Side-chain substitutions in a minibinder for a BLUF domain-containing protein

The starting design was a 68-residue minibinder modelled against a BLUF domain-containing protein from Rhodothermales.

Target sequence: MDDLYALVYVSEAVSPFTEAELDTLLEVSRAYNRRLGVTGFLAYEDPVAEERPGTFVQRIEGPRDAVRDVFEQRILPATRHVNVEVKMEGAIRQRTFGDWTMAFQRRAADDPEGFDHLVDRLGPPPA

Starting binder sequence: SNYPYENDPYLAPGDDPEIAAKVRQIYAQLKAAGVSFDEIIEIIKRLRQRGLITPDANFTVEELRALL

A model of the two together, with the target as the first chain:
Amino acid sequence: MDDLYALVYVSEAVSPFTEAELDTLLEVSRAYNRRLGVTGFLAYEDPVAEERPGTFVQRIEGPRDAVRDVFEQRILPATRHVNVEVKMEGAIRQRTFGDWTMAFQRRAADDPEGFDHLVDRLGPPPA
Amino acid sequence: SNYPYENDPYLAPGDDPEIAAKVRQIYAQLKAAGVSFDEIIEIIKRLRQRGLITPDANFTVEELRALL
Repeated sequence: MDDLYALVYVSEAVSPFTEAELDTLLEVSRAYNRRLGVTGFLAYEDPVAEERPGTFVQRIEGPRDAVRDVFEQRILPATRHVNVEVKMEGAIRQRTFGDWTMAFQRRAADDPEGFDHLVDRLGPPPA
Repeated sequence: SNYPYENDPYLAPGDDPEIAAKVRQIYAQLKAAGVSFDEIIEIIKRLRQRGLITPDANFTVEELRALL
């Protein structure tokens, strides 16, 4: 039966993503995730010029080998982001985003507290 | 629609394919040597921060572990 796994990471965009680039990223990610039985959620927060880069947070869920494959083959090697930090990884009992090959939210930079709360909700396991 | 990179599982828009391939190579090298998942991530992060991942880069496992 399913050994469901989840992984949450954060990262910093090397340069701002345009809407068109985000659309393409989502199309490719959804196609890859669908083939592997991976579901999840991706957020991109726009940069604050000269102060903060754009940032990603992503949760991916599915069979352990599939989740690890997405991370090892696509996420970590991708050159449009840096400072990849895994916030949570482990077995889960059920999917949070099981109806979505990749749900997506673009967030404006004017509420960094909102993005921090999102990371906390998706990130490290409770103490 | 017919361009193979639209469905390439290893490329995101604007990725440098040679650097991404080198990262995959280093990851595979460390994994084969029994380096843990968390350590591999940290090593790759430190290599990128120092600008050391180039298409012609070569490292021994010992040199890579020393970054921890």

The binder's N-terminal loop lay along the target, reaching Thr79 and Arg80. Its first helix covered target residues Glu72, Leu76 and Pro77, and its second rested against Phe71 and neighbouring strands. All structures and binding outcomes here came from computational prediction, and none was measured in a laboratory. Each round altered the best binder so far, called the reference.

Round 1 made p.Ile41Leu in the second helix, where isoleucine packed against target Phe71 and Val86. When it was introduced, the predicted complex was weaker, and the reference stood. Leucine kept those partners and reached Leu76, while binder Phe37 traded target Leu7 for Val86. Moving the side-chain branch may have disturbed the fit of this neighbouring ring.

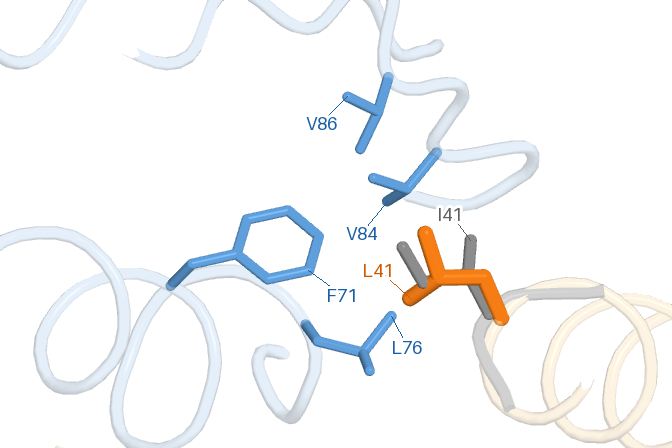
Binder p.Ile41Leu beside target Phe71, Leu76, Val84 and Val86, with the old side chain gray, the new one orange and target residues blue. Each close-up shows one of several predicted models, with close polar atoms joined by dashes; the text counts only contacts that most of the models share.

Round 2 made p.Phe37Tyr in the same helix, where the ring lay against target Leu7, Arg68, Phe71 and Glu89. Compared with the reference, this produced far looser predicted binding, and it was dropped. The variant had no reliable placement on the target. The added hydroxyl may have lacked room or a hydrogen-bonding partner.

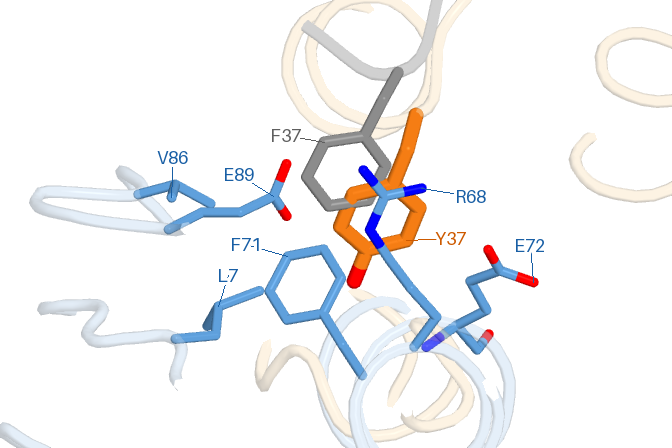
Binder p.Phe37Tyr, overlaid on the reference pose, near target Leu7, Arg68, Phe71 and Glu89.

Round 3 made p.Pro9Ala in the loop. Proline touched target Tyr32, and its backbone hydrogen-bonded to Arg74. After the substitution, predicted affinity was much lower, so proline stayed. The binding position became uncertain. Proline restricts backbone rotation, and alanine perhaps left the loop less well organized.

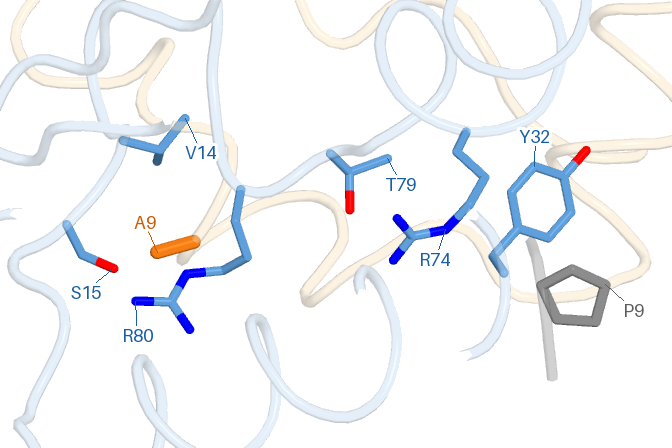
Binder p.Pro9Ala, overlaid on the reference pose, with target residues including Tyr32, Arg74 and Arg80.

Round 4 combined p.Asp16Glu and p.Phe37His. The loop aspartate lay against target Thr79 and hydrogen-bonded to it through the binder backbone, while Phe37 occupied the patch around target Phe71. Assessed against the reference, the variant's predicted binding was judged far worse, and both were discarded. No dependable pose emerged. A polar histidine might suit that patch poorly, but the longer glutamate could also have been responsible.

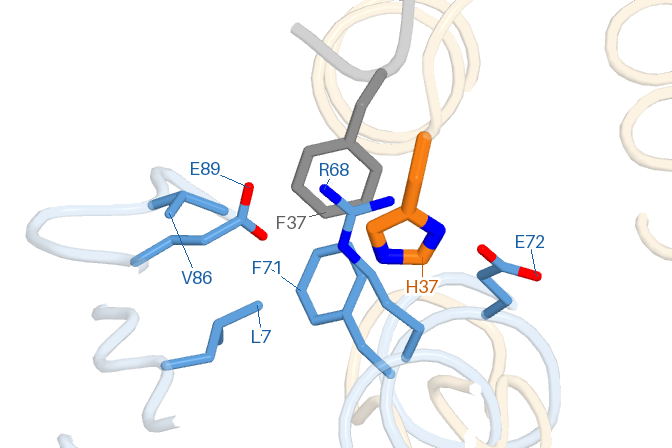
Binder p.Phe37His, overlaid on the reference pose, near target Leu7, Arg68, Phe71 and Glu89.

Round 5 paired p.Tyr10Asn with p.Pro13Ser in the loop. Tyrosine touched target Gln73; proline rested on Glu21, Thr24 and Leu25, with its backbone bonded to Arg80. Adding the pair was expected to make binding much weaker, and neither was kept. The complex could not be modelled with confidence. Both exchanged rings for small polar groups, plausibly costing packing, though their effects could not be separated.

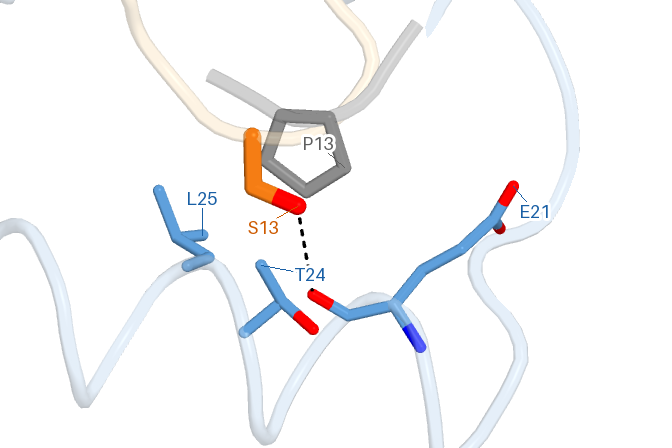
Binder p.Pro13Ser beside target Glu21, Thr24 and Leu25.

Round 6 made p.Asp15Leu. This loop aspartate touched target Ala78 and hydrogen-bonded to the side chain of Thr79 and the backbone of Thr79 and Arg80. The variant's modelled grip loosened greatly, and aspartate was retained. No clear binding arrangement remained. Leucine is similar in size and shape but its side chain cannot accept hydrogen bonds, so it probably left those target groups unsatisfied.

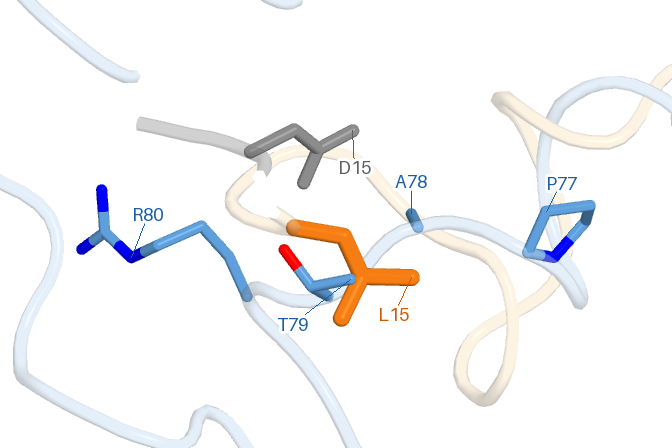
Binder p.Asp15Leu, overlaid on the reference pose, beside target Pro77, Ala78, Thr79 and Arg80.

Round 7 combined p.Ser1Gln and p.Leu11Gly. The terminal serine had no lasting target contact, and the loop leucine only grazed target Val28 and Arg74. When both were introduced, the predicted complex was tighter, and this became the reference. Gln1 remained free and Gly11 just brushed Val28. Binder Ala12 gained target Phe17 and Arg80, while Tyr10 lost target Gln73 and Pro13 lost target Leu25. Glycine's backbone freedom may have let the loop resettle, but neither substitution was tried alone.

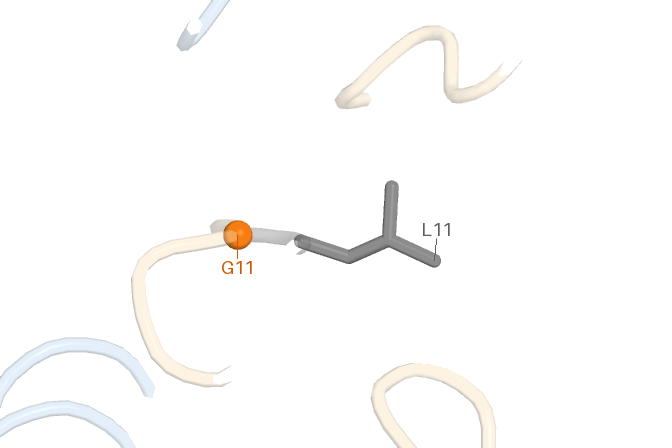
Binder p.Leu11Gly, with no target residue near enough to be drawn.

Round 8 made p.Phe37Val, replacing the ring that lay among target Leu7, Arg68, Phe71 and Glu89. Relative to the new reference, it produced far looser computed binding and was set aside. Its placement was unreliable. Valine is nonpolar but probably too short to fill the space. Together with the tyrosine and histidine variants, this suggested a site sensitive to both size and polarity.

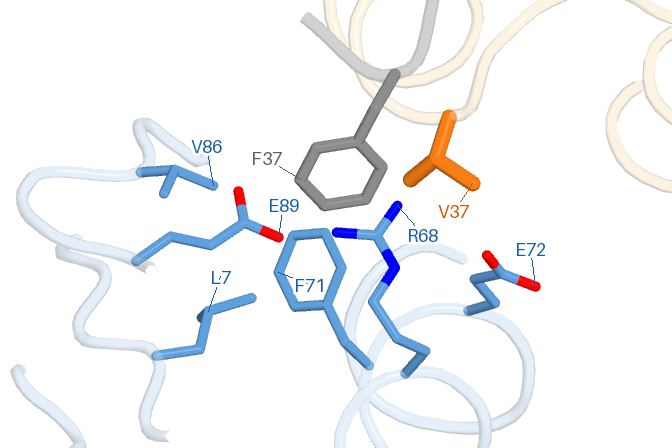
Binder p.Phe37Val near target Leu7, Arg68, Phe71 and Glu89.

Round 9 paired p.Pro9Arg with p.Ile41Met. In this reference, the proline touched target Val28 and the isoleucine touched Phe71. After the two substitutions, predicted affinity was much lower, and neither was carried forward. Arg9 made a backbone hydrogen bond to target Arg74, and Met41 reached Phe71 and Leu76, while binder Lys45 and Gln49 lost target Asn83. Lost loop rigidity or altered helix packing could have contributed, since earlier substitutions at each position had also fared poorly.

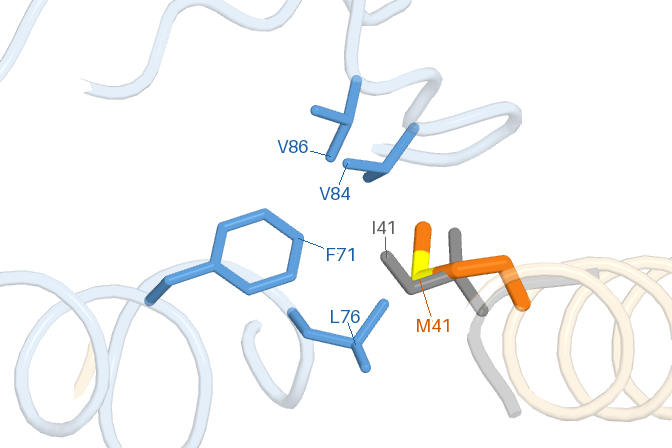
Binder p.Ile41Met beside target Phe71, Leu76, Val84 and Val86.

Round 10 made p.Tyr10Leu, at a loop position that now packed against target Arg74 and Ile75. Against the reference, its predicted binding was judged far worse, so tyrosine remained. The variant found no convincing position. Leucine, like the earlier asparagine, lacks a broad aromatic face, which may be what this surface required.

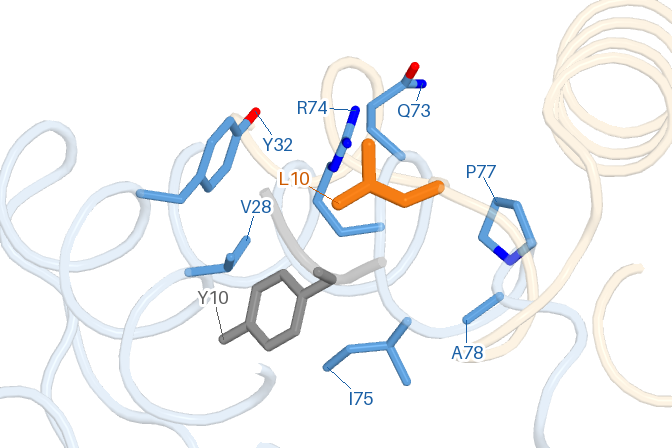
Binder p.Tyr10Leu, overlaid on the reference pose, with target residues including Tyr32, Gln73, Arg74 and Ile75.

Round 11 made p.Ala12Pro in the loop, where alanine touched target Phe17 and Arg80. Adding it was expected to make little difference to binding, and the reference was unchanged. Proline only skimmed Leu25 and Arg80, while binder Tyr10 gained packing against target Val28 and a backbone hydrogen bond to Arg74. The small gains and losses may have cancelled.

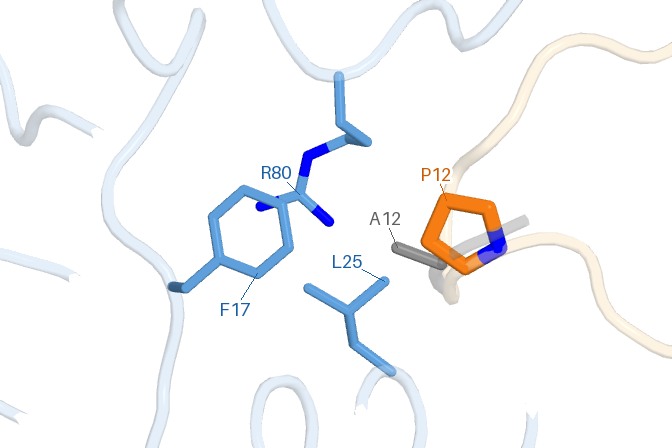
Binder p.Ala12Pro near target Phe17, Leu25 and Arg80.

Round 12 made p.Ala12Trp, replacing the same alanine beside target Phe17 and Arg80. The variant's predicted grip tightened, and it became the reference. Tryptophan packed against target Phe17, Leu25, Phe56, Ala78 and His81 and hydrogen-bonded to the Arg74 backbone. Binder Tyr10 gained target Tyr32, Gln73 and a backbone bond to Arg74, although binder Lys45 and Gln49 let go of Asn83. The indole apparently filled a largely nonpolar pocket that alanine and proline were too small to occupy, while its ring NH could satisfy a backbone carbonyl.

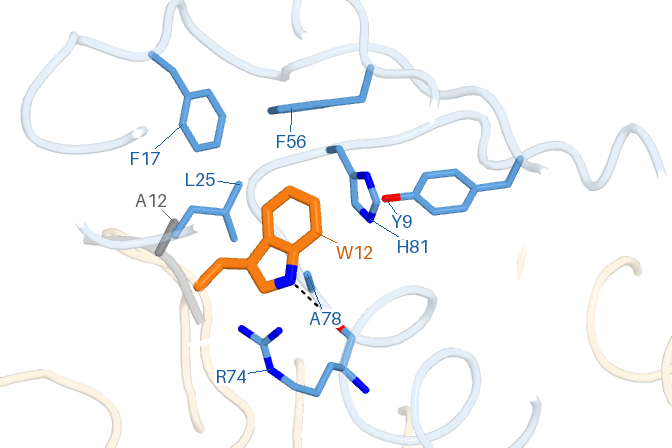
Binder p.Ala12Trp among target residues including Phe17, Leu25, Phe56, Arg74, Ala78 and His81.

Round 13 made p.Arg48Trp in the second helix, where arginine hydrogen-bonded to the backbone of target Leu76, Pro77 and Ala78. When it was introduced, the modelled complex was far weaker, and arginine was kept. The binder shifted, and Trp48 held no persistent target contact. Arginine's long, charged side chain can donate hydrogen bonds to several carbonyls at once, an arrangement that a rigid indole presumably could not reproduce.

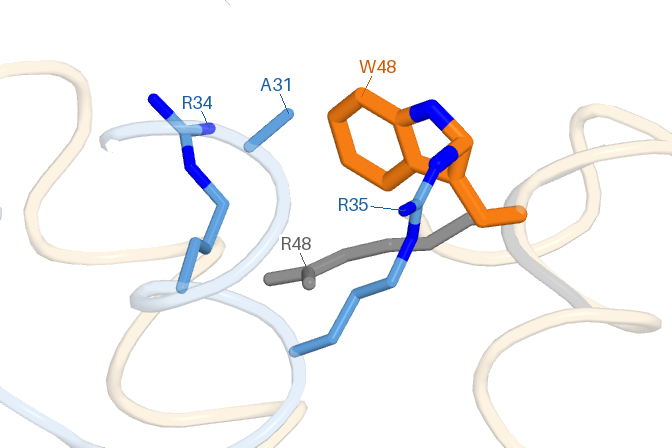
Binder p.Arg48Trp near target Ala31, Arg34 and Arg35, with the reference binder overlaid on the variant's pose.

Round 14 made p.Val23Thr in the first helix, where valine packed against target Pro77. Compared with the reference, it produced tighter predicted binding and was adopted. Threonine, of nearly the same shape, kept that contact. Binder Arg48 exchanged its backbone partners Leu76 and Pro77 for target His81, and binder Gln49 regained its bond to Asn83. The hydroxyl had no evident target partner, so the contacts did not clearly explain the gain.

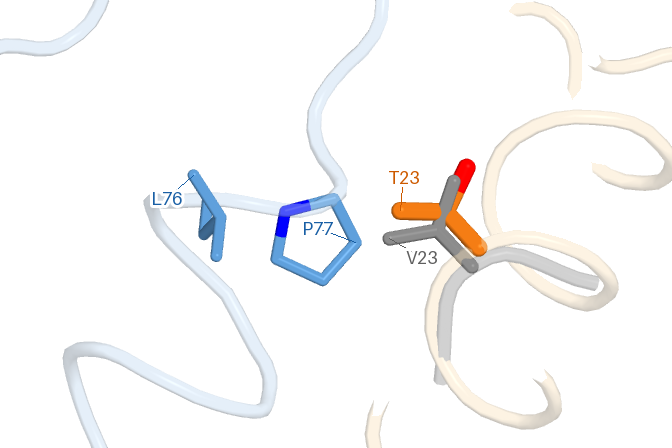
Binder p.Val23Thr beside target Leu76 and Pro77.

Round 15 combined p.Pro4Asp and p.Asp8Glu, at loop positions without sustained target contact. After these substitutions, predicted affinity was about the same, and they were not retained. Neither new side chain engaged the target, which probably explained the indifference.

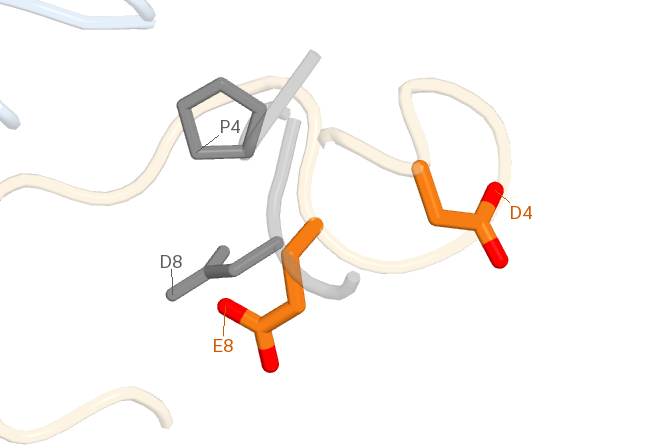
Binder p.Pro4Asp and p.Asp8Glu, with the reference binder overlaid on the variant's pose and no target residue close enough to draw.

Round 16 made p.Ile19Met in the first helix, where isoleucine rested on target Thr79. Its predicted binding was judged roughly equivalent to that of the reference, which stood. Methionine kept the contact, although binder Tyr27 lost its hydrogen bond to target Glu72. Either nonpolar side chain seemed able to cover the threonine.

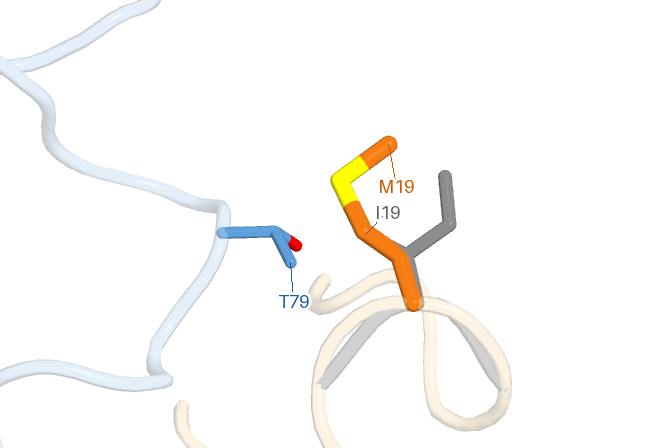
Binder p.Ile19Met beside target Thr79.

The best design overall was the reference from round 14, carrying p.Ser1Gln, p.Leu11Gly, p.Ala12Trp and p.Val23Thr. Its predicted binding was far better than that of the starting design, and its interface was modelled with confidence.

Final binder sequence: QNYPYENDPYGWPGDDPEIAAKTRQIYAQLKAAGVSFDEIIEIIKRLRQRGLITPDANFTVEELRALL

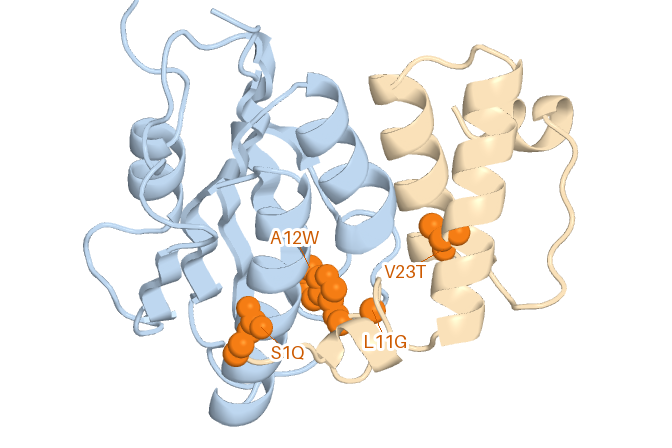
The whole final complex, with the target pale blue, the binder pale orange and side chains differing from the start shown as orange spheres.

For this target, the predictions favored a binder loop with tryptophan at position 12, filling the pocket by target Phe17, Leu25 and Phe56, and aspartate at 15, accepting hydrogen bonds from target Thr79 and Arg80. They also favored keeping binder Pro9 and an aromatic Tyr10. Gly11 and Pro13 belonged to the preferred loop, though each was examined only in a paired substitution.

On the binder's helices, the predictions favored phenylalanine at 37 and isoleucine at 41 against target Phe71, arginine at 48 to bond with the target backbone, and threonine at 23 beside target Pro77. Binder Arg24, Tyr27 and Lys31 supplied untested polar contacts to target Gln73 and Glu72, while positions 4, 8 and 19 tolerated the substitutions tried. The predictions argued against shrinking the ring at 37 or making it more polar, removing the rings at 9 and 10, and placing hydrophobic side chains at 15 or 48, where the target offered backbone groups to hydrogen-bond with.